# Tuning a minibinder against dynein light chain

The starting design is a 77-residue minibinder that lays its first strand alongside a strand of its target, dynein light chain from Taeniidae. Every structure and binding outcome here is a computational prediction, not a measurement.

Target: MAFGDVRRHSTGYSGTRWPPTRVIIRITDMTEEMQKMAVNTASDALESCHKLGDIAAFIKKSFDVQLYSGWMCVVGRSFGSQVTHQIQHYIYFFIRDLAILLWKCD

Starting design: SEIELVSFASEIRDKNDPEDVIEIEVDIFLKEDGTREERVTIKPSSDEPFTDEEIEAIKNVIKEGLKIMLELLEEQQ

Here is the predicted structure of the unmutated complex.
Amino acid sequence: MAFGDVRRHSTGYSGTRWPPTRVIIRITDMTEEMQKMAVNTASDALESCHKLGDIAAFIKKSFDVQLYSGWMCVVGRSFGSQVTHQIQHYIYFFIRDLAILLWKCD
Amino acid sequence: SEIELVSFASEIRDKNDPEDVIEIEVDIFLKEDGTREERVTIKPSSDEPFTDEEIEAIKNVIKEGLKIMLELLEEQQ
């Protein structure tokens, strides 16, 4: 990614001496724009919520409002590296110590 | 003393009234004795009892959420 593109999301990290929030996108069929939206929404959820259920609900509700209803979200501390093949319109990613699977059914 | 392992958030939305939303959360916890506990939270759209159709839809959402959560947890083994 090119640094200095003012239209890109600033990463949201405070500019500390150590690396910013690590985000690893494992697998997705989303556009780059939707991937950025998922990451940004997850970052906001982590700042607003503590419980995994609250984080999952925050993310799914944000997507329901912005992109049409029918979103589902799973959040956990650690998942394996394998990808479930039964899900479409999805993103599976890691942010900090959380694994997030976000997808649309219907 | 319990630890959240994984949480699932979904909903059931009435096709004819999109503000009529039943919110569903399914959580799996690891208890101190090493066993897992599943907890379901349902937030209704109204004070009226669920219809038989709504009950069946809720059951299907919970079943699918548990299936996905358990598959994701199994990959850690």

Binder L5, S7 and A9 pair their backbones with target R77, V75 and C73. Binder V6 and F8, with helix residues I68, M69 and L72, cover a hydrophobic patch formed by target M72, V74, F79 and W103. Binder E11 and E23 form salt bridges with target K60 and K61.

Every swap alters the binder. Each mutant is built from and compared with the working design, the best so far, and replaces it only by ranking better.

## 1. E4H and E23R

Problem: What happens when E4H and E23R replace two acids?

Solution: The mutant ranks far worse. H4 loses glutamate's contact with target K51 and hydrogen bond to target L52. R23 turns attraction to target K61 into likely repulsion, and binder E11's salt bridge also disappears. Neither swap can be blamed alone.

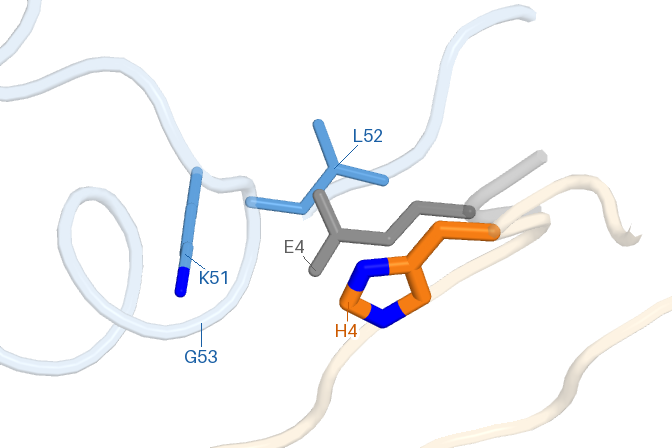
E4H beside target K51 and L52, with the old side chain gray, the new orange and the target blue. These views use one predicted model apiece and draw its polar contacts as dashes; some don't hold up in repeat predictions, and the text doesn't count them.

## 2. A9T

Problem: How does A9T fare in the paired strand?

Solution: It is predicted to weaken binding. Threonine keeps alanine's contacts and reaches target K60, but binder E25 leaves target G53. The space by target A56 and A57 may suit only a small residue.

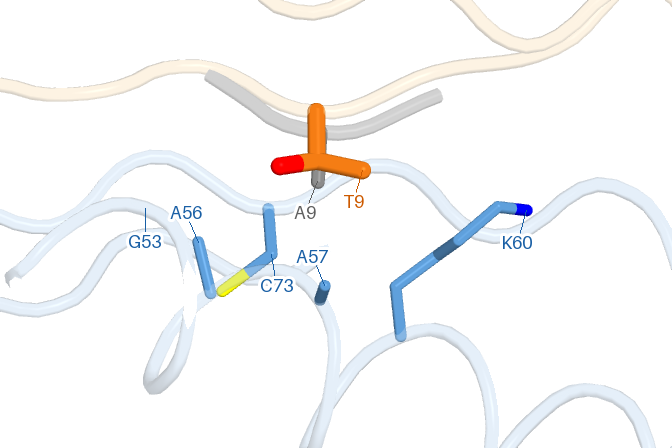
A9T with target A56, A57 and K60.

## 3. E11D

Problem: Does shortening an acid with E11D matter?

Solution: It ranks better and joins the working design. Aspartate no longer rests against target K60 but keeps the salt bridge, while binder R13 gains one with target D64. The shorter acid may leave room for that pairing.

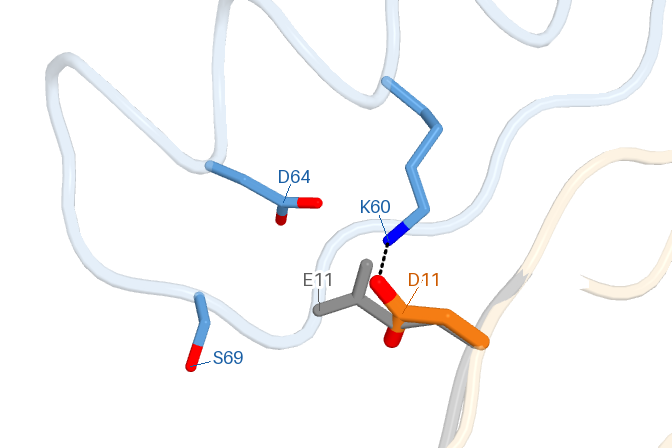
E11D with target K60, D64 and S69.

## 4. E4R and E75L

Problem: What do E4R and E75L do together?

Solution: They are predicted to weaken binding greatly. R4 brings positive charge near target K51 and loses the hydrogen bond to target L52. On the binder helix, L75 reaches target V83 but gives up a hydrogen bond to target Q82. Either could hurt.

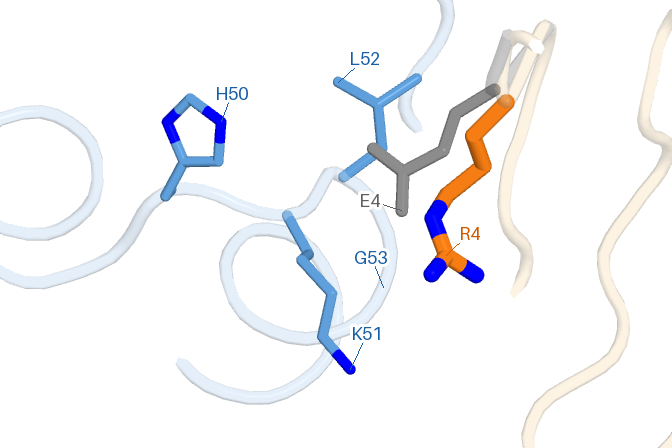
E4R with target K51 and L52.

## 5. L72K

Problem: What follows when L72K adds charge to the helix?

Solution: The mutant ranks worse. Lysine leaves target V74 to touch target F79 and hydrogen-bond to the backbone of target Q82. That probably cannot repay placing a charge on a greasy surface.

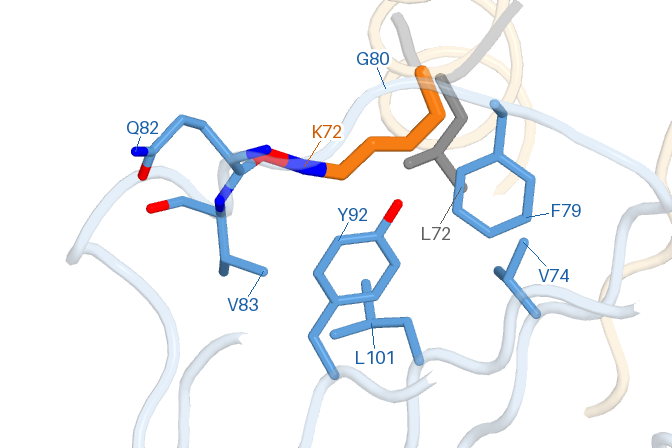
L72K with target V74, F79 and Q82.

## 6. R13Q

Problem: How does the strand respond to R13Q?

Solution: The ranking holds about level. Glutamine gives up both the bridge to target D64 and the contact with target S69, so that bridge seems unlikely to explain E11D's gain alone. R13 stays.

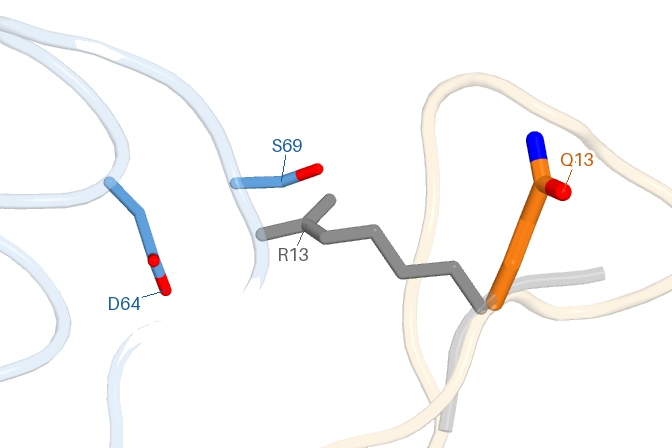
R13Q with target D64 and S69.

## 7. A9W and E23T

Problem: Where do A9W and E23T leave the design?

Solution: It ranks worse. Tryptophan adds contacts with target G53 and K61, but threonine loses the salt bridge to that lysine. Binder E25 again leaves target G53. Crowding, lost charge or both may be responsible.

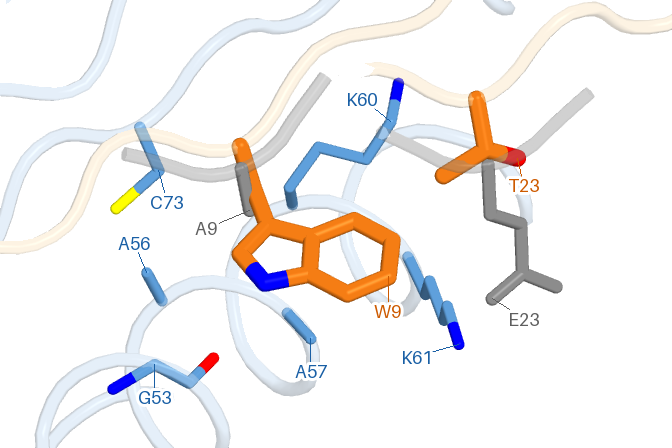
A9W and E23T with target G53, A56, A57 and K61.

## 8. F8N

Problem: What if F8N trades a ring for an amide?

Solution: The mutant ranks far worse and cannot be placed reliably on the target. Phenylalanine lies against target M72, V74 and W103, a hydrophobic anchorage that small, polar asparagine presumably cannot fill.

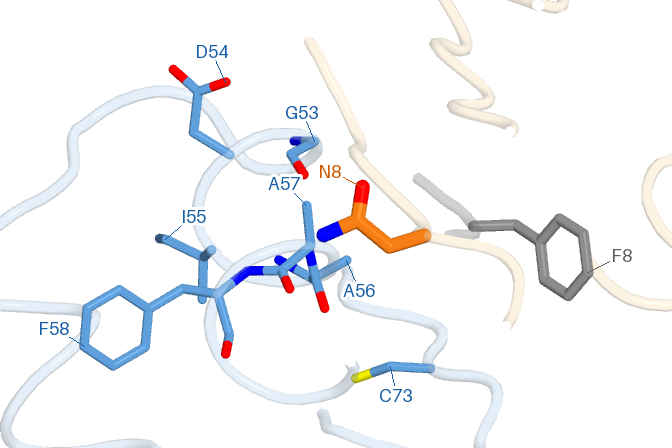
F8N laid onto the earlier design's pose, with target A56, A57 and C73.

## 9. L5P

Problem: What does L5P do to the first strand?

Solution: It is predicted to weaken binding sharply. Proline touches target L52 but lacks an amide hydrogen, and the backbone bond to target R77 goes. Binder E4 and V6 also lose contacts, suggesting a distorted strand.

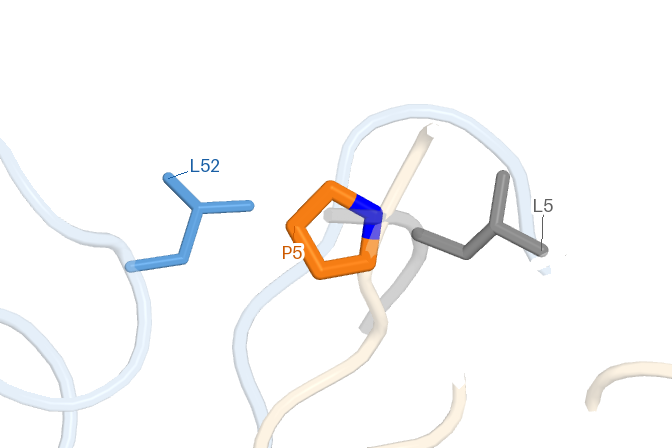
L5P beside target L52.

## 10. E23D and D52E

Problem: What comes of resizing two acids with E23D and D52E?

Solution: The pair ranks better, and both swaps carry forward. D23 keeps the bridge to target K61, while binder position 52 has no lasting contact with the target before or after. The contacts do not explain the gain.

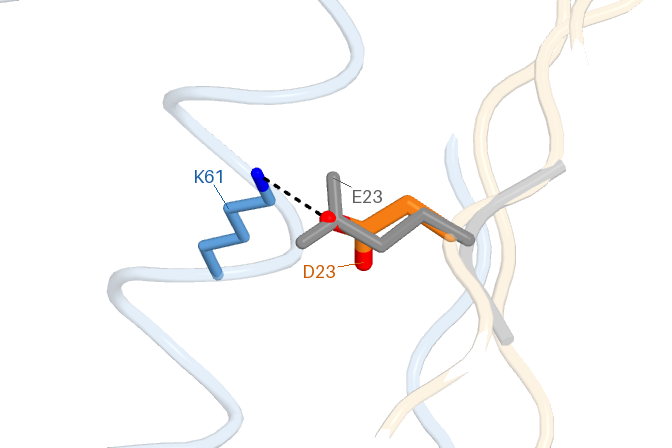
E23D beside target K61.

## 11. L5G

Problem: Does removing a side chain with L5G change anything?

Solution: It ranks worse, although leucine and glycine both only graze the target. Neighbouring binder E4 lets go of target K51 and L52, so glycine's flexibility may loosen this end of the strand.

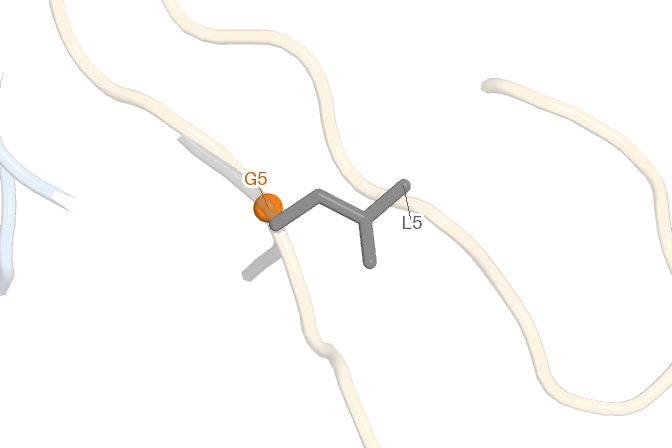
L5G, with no target residue near enough to draw.

## 12. E4D

Problem: How does the shorter acid of E4D compare?

Solution: Predicted binding is essentially unchanged, and E4 stays. Aspartate still touches target L52 but loses the hydrogen bond there and the contact with target K51, while binder L5 regains its bond to target R77. Charge may matter more here than reach.

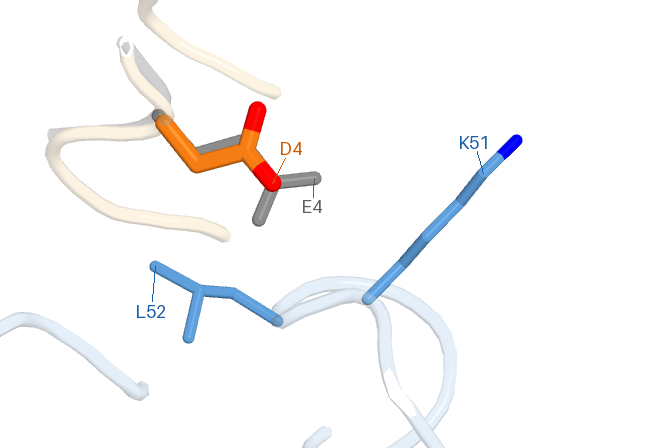
E4D with target K51 and L52.

## 13. D11N and E25R

Problem: What happens when D11N and E25R make the binder less acidic?

Solution: The mutant ranks worse. R25 replaces likely repulsion from target D54 with a salt bridge, while N11 trades its bridge to target K60 for hydrogen bonds to target K60 and D64. Losing that acid may outweigh the new pairing, but the effects are not separated.

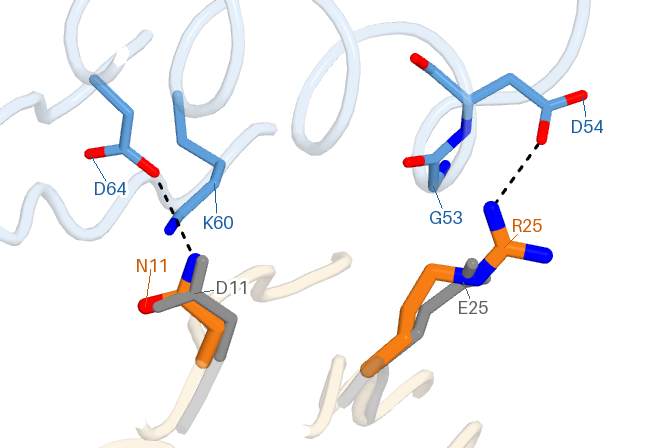
E25R and D11N with target G53, D54, K60 and D64.

## 14. D23Y and D27L

Problem: How do D23Y and D27L fare in the second strand?

Solution: Together they rank far worse. Tyrosine leans on target K60 and K61 without aspartate's salt bridge, and position 27 loses its faint touch on target G53. The missing charge pair is a plausible cause, though either swap may contribute.

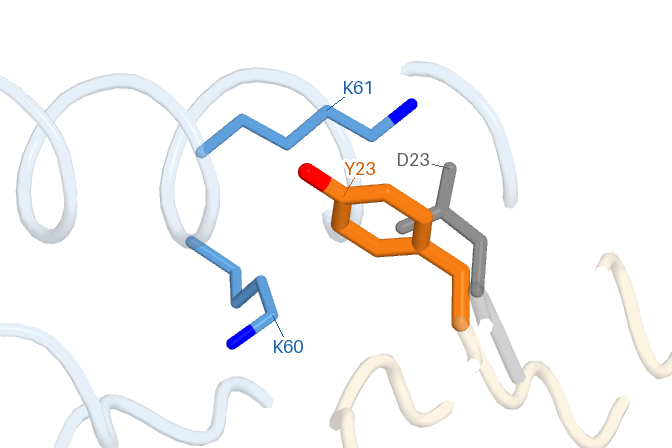
D23Y with target K60 and K61.

## 15. V6I

Problem: What does the extra carbon of V6I do?

Solution: It is predicted to strengthen binding and enters the working design. Isoleucine keeps target F79 and exchanges target G76 for V74, probably filling the hydrophobic patch better. Among other shifts, binder L72 gains a backbone hydrogen bond with target G80.

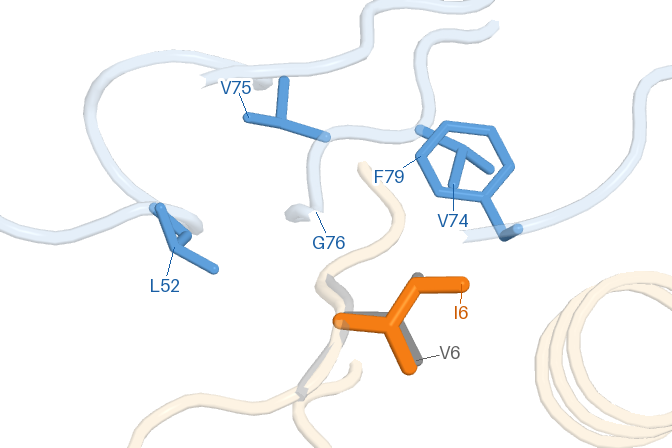
V6I with target V74, G76 and F79.

## 16. E4R and L72H

Problem: What results from combining E4R with L72H?

Solution: The mutant ranks far worse, and its placement is uncertain. Arginine may repel target K51, and histidine may fit poorly where leucine meets target V74, F79 and L101. Their shares are unknown.

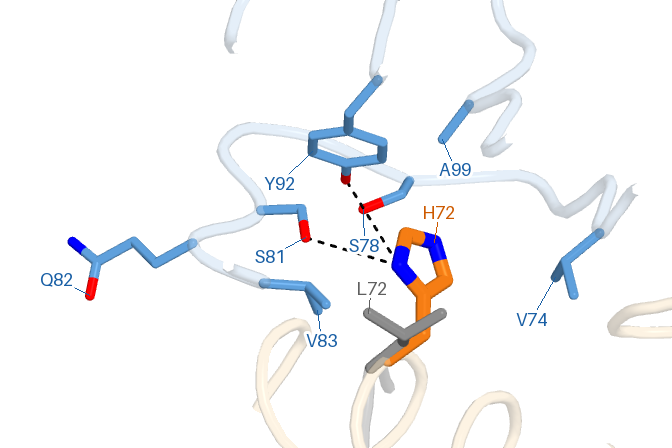
L72H with target V74, S81 and Q82.

## 17. L72F

Problem: How does a larger hydrophobic residue, L72F, compare?

Solution: It ranks worse. Phenylalanine keeps only target L101, losing leucine's contacts with target V74, F79, G80 and S81. Shape appears to count as well as hydrophobicity.

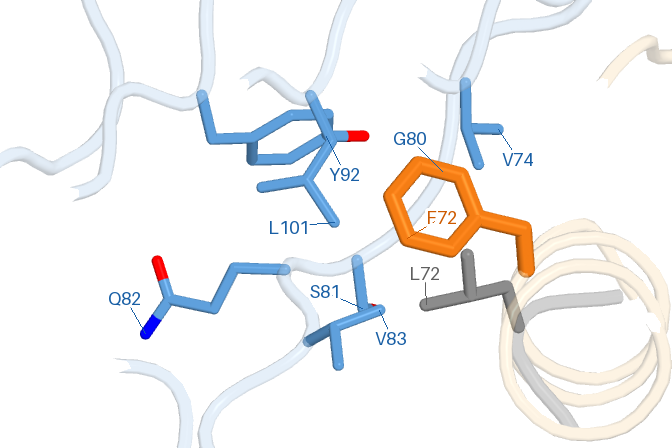
L72F with target V74, G80, S81 and L101.

## 18. D11T

Problem: What if D11T offers a hydroxyl in place of the acid?

Solution: Binding is predicted to weaken greatly. The salt bridge and close contact with target K60 give way to a hydrogen bond. This lone swap suggests that the charge matters, despite the nearby acid of target D64.

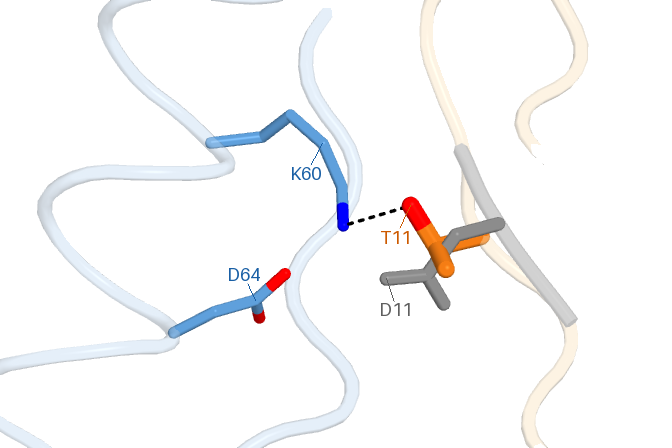
D11T with target K60 and D64.

## 19. I6V and Q76N

Problem: What follows from trimming two side chains with I6V and Q76N?

Solution: The mutant ranks worse. Valine retreats from target V74 to G76, and asparagine loses glutamine's hold on target S78 and F79. Undoing V6I probably contributes, leaving Q76N's share unclear.

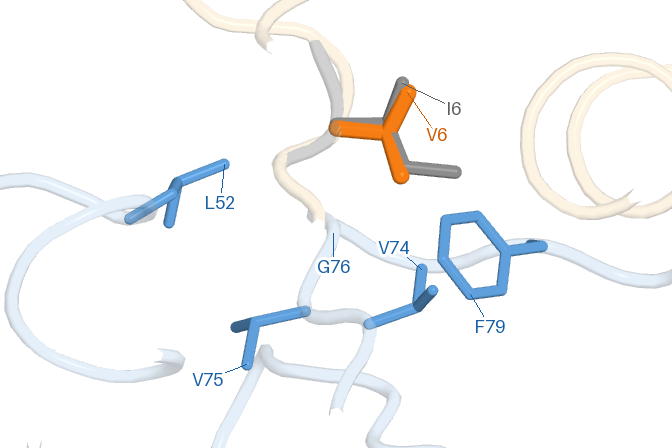
I6V with target V74, G76 and F79.

## What this target wants

The best design carries V6I, E11D, E23D and D52E. It ranks far better than the start, and its interface is predicted with confidence.

Final design: SEIELISFASDIRDKNDPEDVIDIEVDIFLKEDGTREERVTIKPSSDEPFTEEEIEAIKNVIKEGLKIMLELLEEQQ

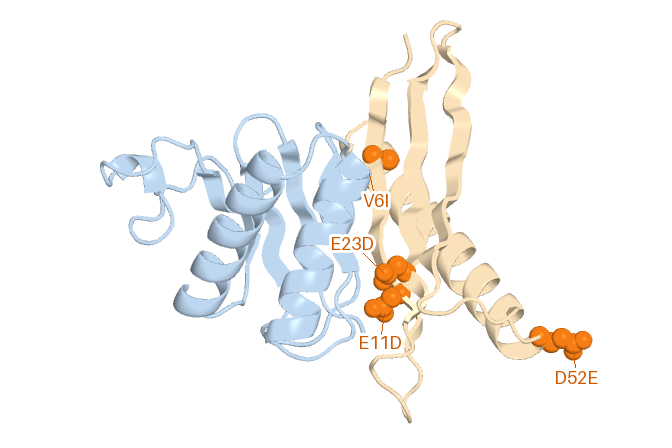
The final complex, with the target pale blue, the binder pale orange and the changed side chains as orange spheres.

The predictions favor a regular binder strand, paired through S7 and A9 with target V75 and C73, with alanine at position 9 and neither proline nor glycine at 5. Over the hydrophobic patch around target V74, they favor binder I6, F8 and L72. A small polar residue at 8 fares badly, and lysine or phenylalanine at 72 falls short of leucine.

They also favor acids facing the target's lysines: aspartate at binder 11 for target K60 and, on evidence from paired swaps, aspartate at 23 for target K61 and an acid at 4 near target K51. Binder R13 appears dispensable. The changes to avoid are those that neutralize or reverse these acids, or add contacts at the expense of fit.